# Minibinder design review: a Microbacteriaceae universal stress protein

Target, a universal stress protein from Microbacteriaceae: MSDRPESEATAPTAEVANGRIVVGVDGSPSSISAMRRAVVLAEALGREVVGVTAWELPQGFGGPLPAGWSPEEDAREISAQASRDAFGDTVPEVYRAVISKGPAAHTLLEASETADLLVVGSRGRGGFARLLLGSVSATLAEHANCSVLIVRD

Starting binder: QHHRFIRAGYYLIVADDDLYIKVDPRFAKLLKKVLRRRRGGGDVDIDELRAALQEEFERDDEEIPDDERRRAFRQTFLELLIIVMITRQ

Predicted starting complex, target first:
């Protein structure tokens, strides 16, 4: 007997299959704005937010990695700093961070297959100011299988 | 500088120049019609927005399967809600 009084059914969690909102996180100013925007939407729409930070092993380098260096640990720090920048000391309950191995565009395209909305900043960490979209954002806008919200600074 | 990717049929510019949303170009015209009809209204009424979008979808003669049309309606309605929530119009 798992009762849900009808008055509490105004929050119909078990009967609605809502996709999540995915936000691309690289620590850039526009990704911070994207994180904040995603959370506002998620709270209003009754969805969760997954912040995805991607990392790769260096390509073309055959030697051992420098001592004490890990691209995965760098990605975790980028994600953690982005969360502090976006939300301060209190991370919203709807938000969780994911660190994912792989190229950023490919990783986010895969996540978009099961998402209701993909939220990204207009430019990444190395974006040129005169460009409207960075290469990752342009790829996602063209190829994602869900709605894409692009957030500027 | 003018940044109008939406004139290429892939996006709507939202909240002046701060936000862009990618929409399915097959339904972008219907979405714009509903947004224009709701300008200047008082409180946002979700049921009115749904009914207006439904009316535009029924009027549209795009040849697509019924199951795909239902899925497109749900997605377009979500986009409509997002735009309404993030704009001050």
């Amino acid at each position: 007997m798992s009762d849900r009084p009808e008055s509490e059914a105004t929050a119909p969690t078990a009967e609605v299959a809502n996709g999540r909102i995915v936000v691309g996180v690289d620590g850039s100013p526009s990704s911070i704005s994207a994180m904040r925007r995603a959370v506002v939407l998620a709270e209003a729409l009754g969805r969760e937010v997954v912040g995805v930070t991607a990392w790769e092993l260096p390509q073309g380098f055959g030697g051992p990695l420098p001592a004490g260096w890990s691209p995965e640990e760098d990605a975790r720090e980028i994600s953690a700093q982005a969360s502090r920048d976006a939300f301060g000391d209190t991370v919203p309950e709807v938000y969780r961070a994911v660190i994912s191995k792989g190229p950023a565009a490919h990783t986010l395209l895969e996540a978009s297959e099961t998402a209701d909305l993909l939220v990204v900043g207009s430019r990444g960490r190395g974006g040129f100011a005169r460009l409207l979209l960075g290469s990752v954002s342009a790829t996602l806008a063209e190829h994602a299988n869900c709605s894409v919200l692009i957030v500027r600074d | 500088q003018h940044h109008r990717f939406i004139r290429a049929g892939y996006y709507l510019i939202v909240a002046d120049d701060d936000l862009y949303i990618k929409v399915d170009p097959r339904f972008a015209k219907l979405l714009k019609k509903v947004l224009r009809r709701r300008r200047g209204g008082g409180d946002v009424d979700i049921d009115e927005l749904r009914a207006a979008l439904q009316e535009e979808f029924e009027r549209d003669d795009e040849e697509i399967p019924d199951d795909e049309r239902r899925r497109a309606f749900r997605q377009t309605f979500l986009e409509l809600l997002i735009i309404v929530m993030i704009t001050r119009q």

All structures and binding outcomes here were predicted by computation, and none was measured in a laboratory.

## 1. Binder Leu78 and Leu81

With p.Leu78Gln and p.Leu81Ile, the variant ranked far worse than the starting design, which remained the incumbent (the best so far). On the binder's fourth helix, Leu78 had rested against target Asp116 and Leu81 against target Leu45. The variant could not be placed reliably; added polarity at 78 or altered branching at 81 may have spoiled the fit.

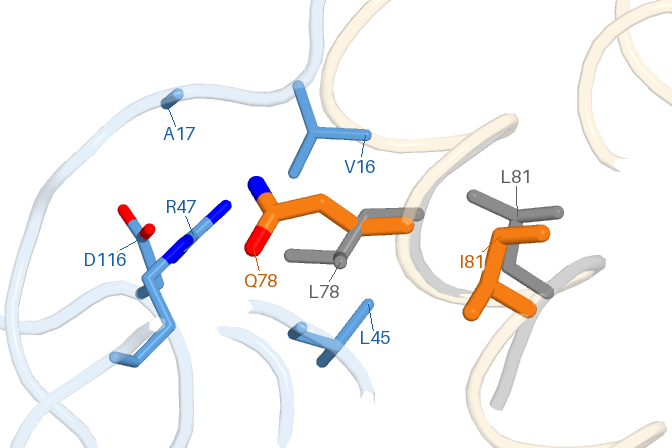
Binder p.Leu78Gln and p.Leu81Ile near target Leu45 and Asp116, with old side chains gray, new ones orange and target residues blue. In every panel, a dashed line is a polar contact in that particular model; some don't hold up in repeat predictions, and the text doesn't count them.

## 2. Binder Ile82

The replacement p.Ile82Pro ranked far worse. Ile82, on the same helix, had met target Leu41 and Leu117, and no dependable binding mode emerged without it. Proline cannot donate a helical backbone hydrogen bond, so it probably distorted the helix as well as reducing hydrophobic contact.

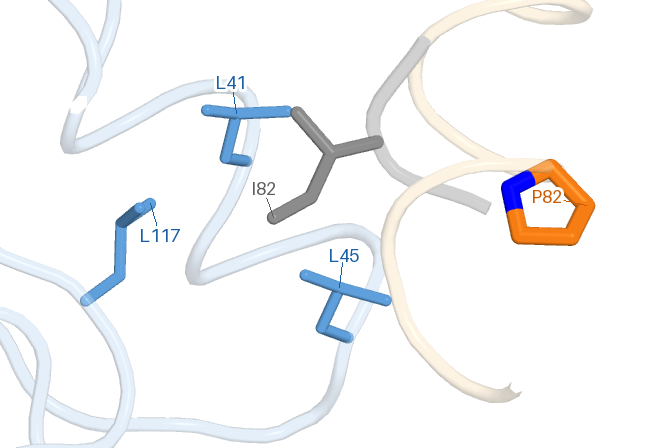
Binder p.Ile82Pro, overlaid on the incumbent's pose, near target Leu41 and Leu117.

## 3. Binder Asp17 and Lys22

Together, p.Asp17Trp and p.Lys22Tyr ranked far worse. The binder's loop residue Asp17 had only grazed target Arg152. Lys22, on its second strand, had paired backbones with target Val148 and hydrogen-bonded to the backbone of target Ala141 and Ala144. Placement became uncertain, perhaps because a rigid ring could not substitute for lysine, though the tryptophan may also have mattered.

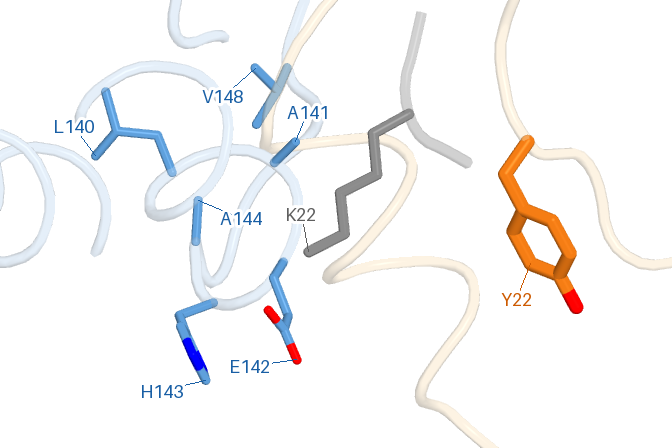
Binder p.Lys22Tyr, overlaid on the incumbent's pose, near target Ala141, Ala144 and Val148.

## 4. Binder Tyr20

The p.Tyr20Ser variant ranked worse. Tyr20, on the second strand, had lain against target Leu132, Ile150 and Arg152 while pairing its backbone with Ile150. Serine could in principle have kept that pairing, yet its pose was unresolved, suggesting that the ring's coverage mattered too.

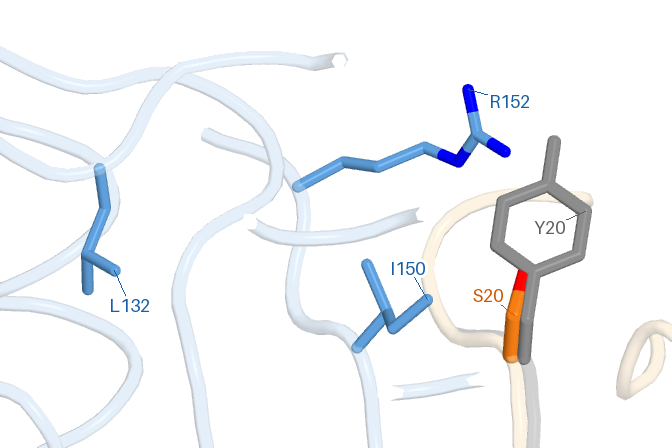
Binder p.Tyr20Ser near target Leu132, Ile150 and Arg152.

## 5. Binder Lys22 and Leu78

Combining p.Lys22Ala with p.Leu78Tyr gave a variant that ranked far worse. Alanine removed the amine that could reach the backbone of target Ala141 and Ala144, while tyrosine added bulk beside target Asp116. Either could explain why the binder found no well-defined position.

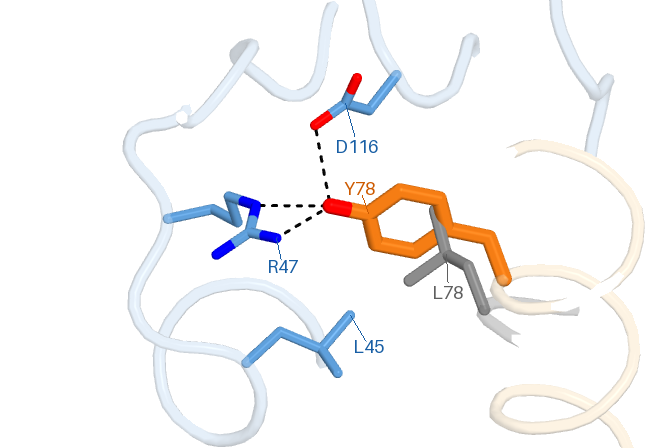
Binder p.Leu78Tyr near target Leu45, Arg47 and Asp116.

## 6. Binder Tyr20 and Glu79

The pair p.Tyr20Trp and p.Glu79Leu ranked far worse and gave no trustworthy arrangement. Binder Glu79, on the fourth helix, had hydrogen-bonded to target Ser147, which a leucine side chain cannot do. Tryptophan might also have been too large for the site by target Ile150.

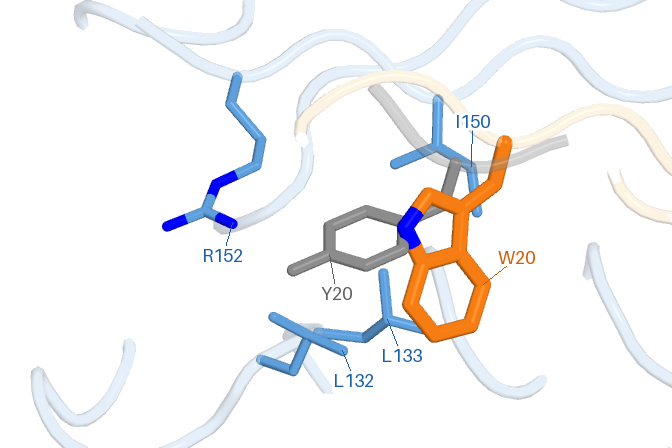
Binder p.Tyr20Trp near target Leu132, Ile150 and Arg152.

## 7. Binder Phe5 and Lys22

Carrying p.Phe5Met and p.Lys22Ile, this variant ranked far worse, with its docking left uncertain. Phe5, on the binder's first helix, had made no lasting target contact, though it could have supported the fold. Isoleucine offered no side-chain donor for the backbone of target Ala141 and Ala144.

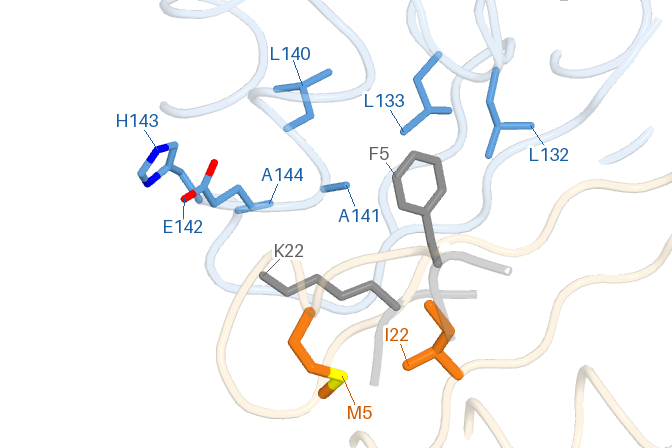
Binder p.Lys22Ile and p.Phe5Met, overlaid on the incumbent's pose, near target Leu132, Leu133, Ala141 and Ala144.

## 8. Binder Lys22

On its own, p.Lys22Val ranked worse and left the binding mode unclear. Valine suits strands but is short and nonpolar. Lysine's long, amine-tipped chain probably fitted better around target Ala141, Ala144 and Val148, an inference consistent with the tyrosine, alanine and isoleucine variants.

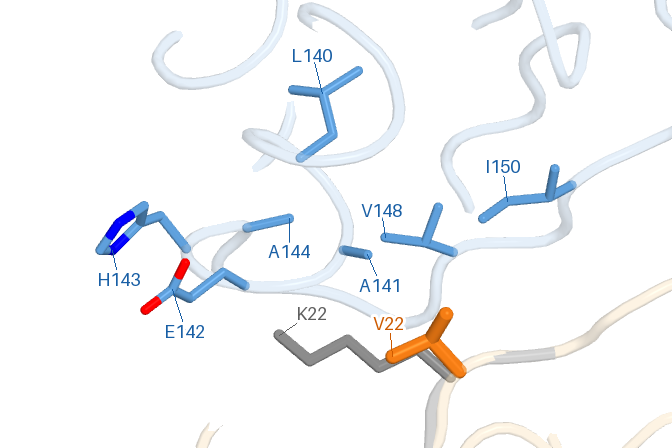
Binder p.Lys22Val near target Ala141, Ala144 and Val148.

## 9. Binder Leu19 and Leu78

The variant with p.Leu19Gly and p.Leu78Pro ranked far worse and could not be positioned with confidence. Glycine removed the second-strand side chain that had touched target Val151, and proline entered the helix facing target Asp116. Either could have destabilized the binder's backbone.

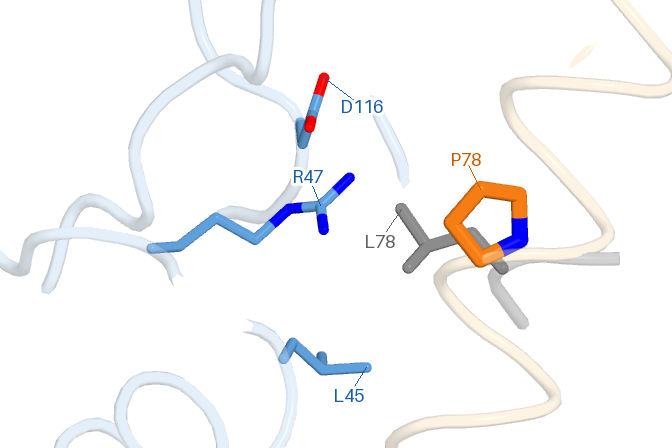
Binder p.Leu78Pro, overlaid on the incumbent's pose, near target Leu45 and Asp116.

## 10. Binder Leu19

The replacement p.Leu19Tyr ranked better and became the incumbent. Leucine had touched only target Val151; tyrosine also reached target Leu149 and Arg37, and hydrogen-bonded to the arginine. A ring with a polar tip plausibly suited this boundary between hydrophobic and charged surface. Binder Ile82 gained contact with target Leu149 and binder Ile86 with target Arg37, although binder Gln75 lost its hydrogen bond to target Ser147.

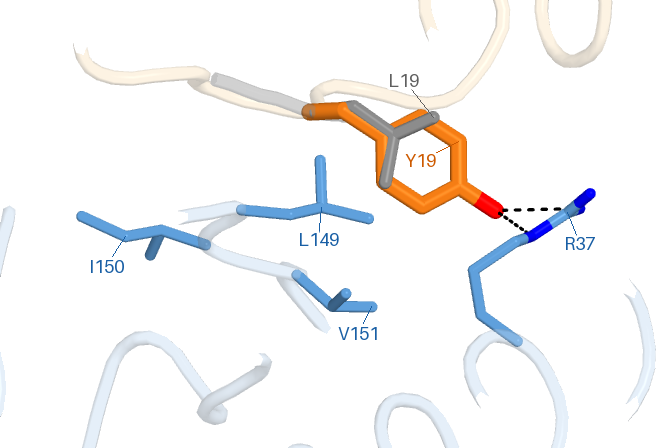
Binder p.Leu19Tyr near target Arg37, Leu149 and Val151.

## 11. Binder Tyr20 and Ile82

Against the new incumbent, p.Tyr20Glu with p.Ile82Thr ranked far worse, yielding no credible pose. Glutamate brought charge beside target Leu132 and Ile150, and threonine a hydroxyl toward target Leu41, Leu117 and Leu149. Both probably weakened predicted hydrophobic packing, despite glutamate's potential attraction to target Arg152.

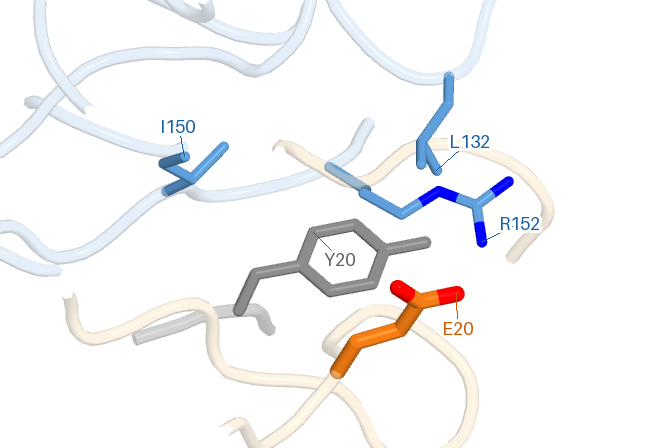
Binder p.Tyr20Glu, overlaid on the incumbent's pose, near target Leu132, Ile150 and Arg152.

## 12. Binder Tyr11 and Ile21

Adding p.Tyr11Phe and p.Ile21Leu produced a variant that ranked better, and both were carried forward. Tyr11, on the binder's first strand, had lacked consistent contact in the incumbent, whereas phenylalanine met target Ala141 and Ile150. On the second strand, Ile21 had only brushed target Val148 and Leu149, but leucine settled against Leu149. Closer nonpolar fit may have helped, though neither replacement was tested alone.

The pose also moved. Binder Gln75 regained its bond to target Ser147, binder Leu81 met target Leu45, and binder Ile82 left target Leu149.

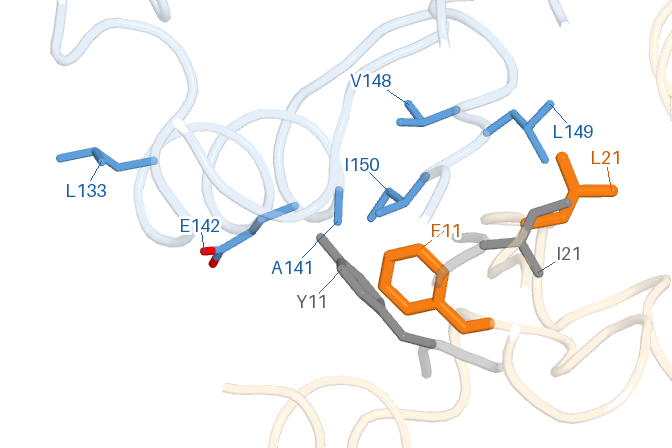
Binder p.Ile21Leu and p.Tyr11Phe near target Ala141, Leu149 and Ile150.

## 13. Binder Leu78 and Met85

The combination of p.Leu78Lys and p.Met85Ser ranked far worse. Binder Leu78 had touched target Leu45 and Asp116, and Met85, further along the helix, had covered target Leu41, Ala44 and Leu45. No reliable placement remained, possibly because both replacements withdrew nonpolar cover from the target's helix.

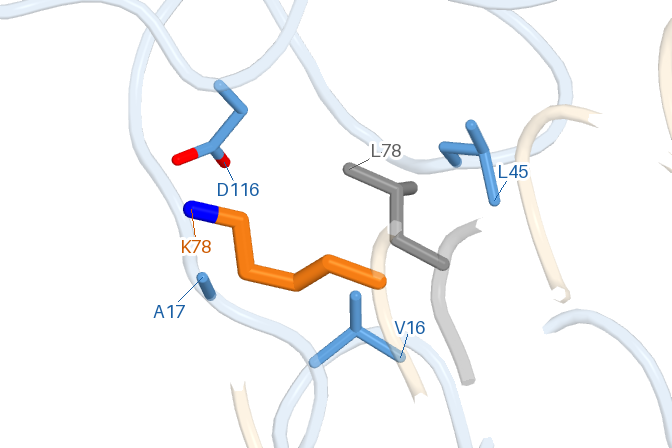
Binder p.Leu78Lys, overlaid on the incumbent's pose, near target Leu45 and Asp116.

## 14. Binder Asp45 and Ile82

With p.Asp45Gly and p.Ile82Glu, the design ranked far worse and its orientation was uncertain. Binder Asp45 lay in a loop without persistent target contact. The likelier cause was glutamate's charge facing target Leu41 and Leu117, although the glycine could have loosened the loop.

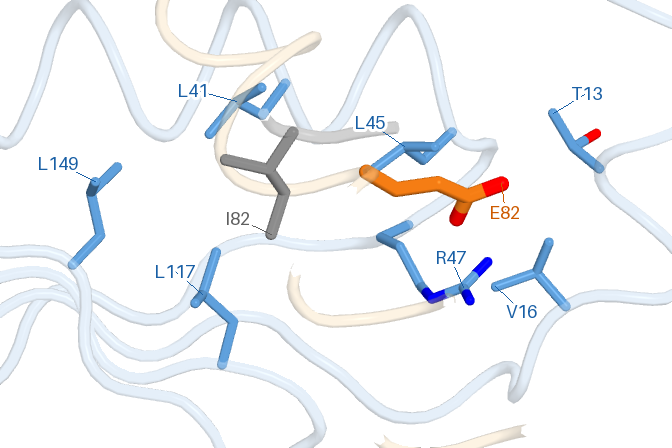
Binder p.Ile82Glu, overlaid on the incumbent's pose, near target Leu41 and Leu117.

## 15. Binder Arg50 and Glu79

The variant bearing p.Arg50Tyr and p.Glu79Lys ranked far worse. Arg50, on the binder's third helix, had made no regular target contact; tyrosine reached target Pro12 and Glu15, and binder Phe77 also met that proline. Lys79 kept a hydrogen bond to target Ser147 but lost glutamate's packing there. These contacts did not explain so large a drop.

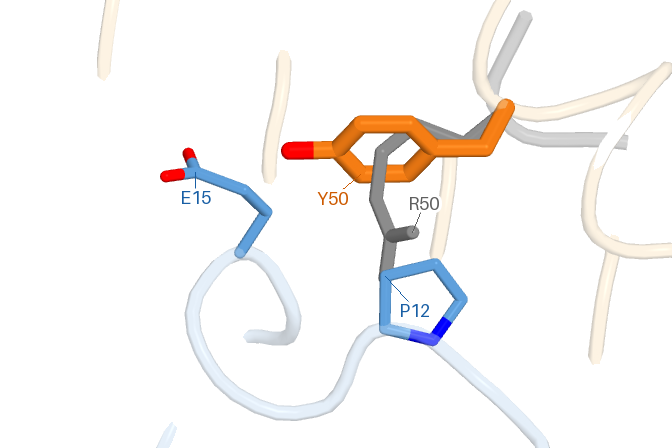
Binder p.Arg50Tyr near target Pro12 and Glu15.

## 16. Binder Gln1 and Leu78

Paired, p.Gln1Asn and p.Leu78His ranked worse. The binder's first residue held no stable target contact in either form. Whereas Leu78 had nestled against target Leu45 and Asp116, histidine only skimmed target Val16, Arg47 and Asp116. The pose changed, and binder Gln75 lost its bond to target Ser147. The polar ring probably fitted less well than leucine.

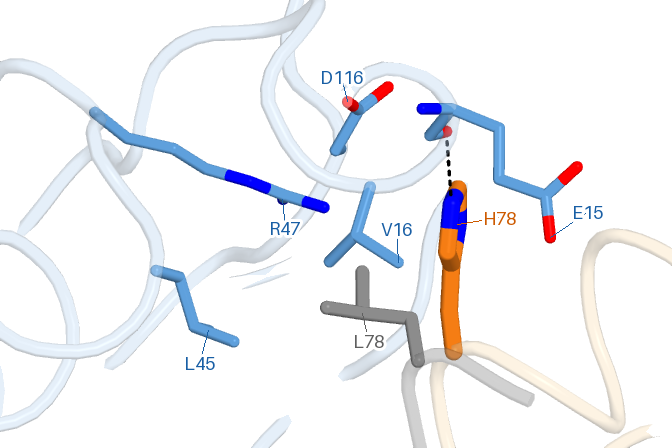
Binder p.Leu78His near target Val16, Leu45, Arg47 and Asp116.

## 17. Binder Asp45 and Gln75

Together, p.Asp45Ser and p.Gln75Arg ranked better, and both were kept. Binder position 45 still made no sustained target contact. Arg75, on the fourth helix, preserved glutamine's hydrogen bond to target Ser147 and also lay against target Cys146. Its longer reach may have helped, but the serine's contribution was not separated.

As the pose adjusted, binder Tyr10 met target Ile150 and binder Asp18 formed a salt bridge with target Arg152. Backbone hydrogen bonds from binder Asp17 and Asp18 to that arginine disappeared, as did the bond from binder Lys22 to target Ala141.

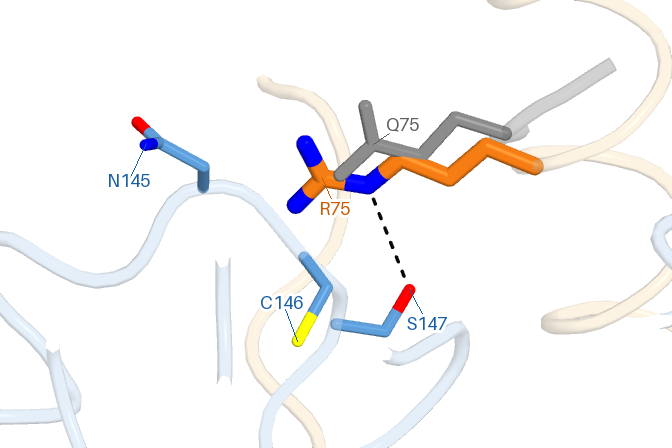
Binder p.Gln75Arg near target Asn145, Cys146 and Ser147.

## The final design

Variant 17 was the best overall, ranking far better than the start, with a confidently predicted interface. It carried p.Tyr11Phe, p.Leu19Tyr, p.Ile21Leu, p.Asp45Ser and p.Gln75Arg.

Final binder: QHHRFIRAGYFLIVADDDYYLKVDPRFAKLLKKVLRRRRGGGDVSIDELRAALQEEFERDDEEIPDDERRRAFRRTFLELLIIVMITRQ

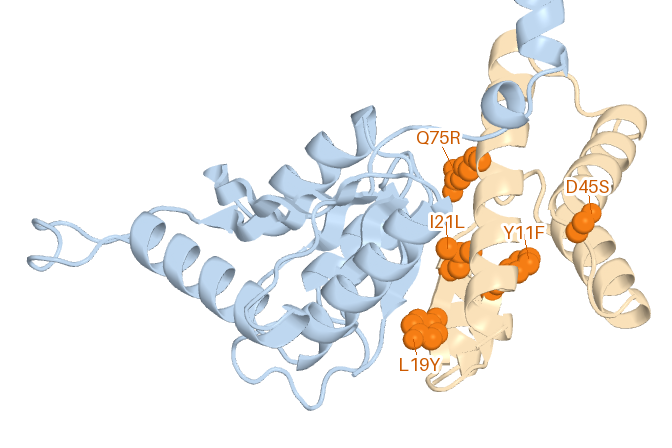
The final complex, with the target pale blue, the binder pale orange and side chains differing from the start as orange spheres.

## What the predictions favored

The predictions favored a binder strand paired with the target's, binder Tyr20 and Lys22 bonding backbone to backbone with target Ile150 and Val148. Single replacements supported tyrosine over serine at 20, lysine over valine at 22, and tyrosine over leucine at 19, where it reached target Arg37. Lysine's bonds to target Ala141 and Ala144 were absent from the final model, so its advantage remained partly unexplained. Binder Leu21 covered target Leu149, while Tyr10, rather than Phe11, finally covered target Ala141 and Ile150.

On the binder's fourth helix, the predictions favored nonpolar side chains: Leu78, Leu81, Ile82, Met85 and Ile86 spanned target Leu41, Leu45, Leu117 and Leu149. Polar partners lined the edges, with binder Arg75 and Glu79 at target Ser147 and binder Asp18 at target Arg152.

The predictions argued for avoiding proline in that helix, polar or charged residues on its hydrophobic face, and small side chains at binder positions 19, 20 and 22. Much of this evidence came from paired replacements, so it applied more firmly to the combinations than to any one residue.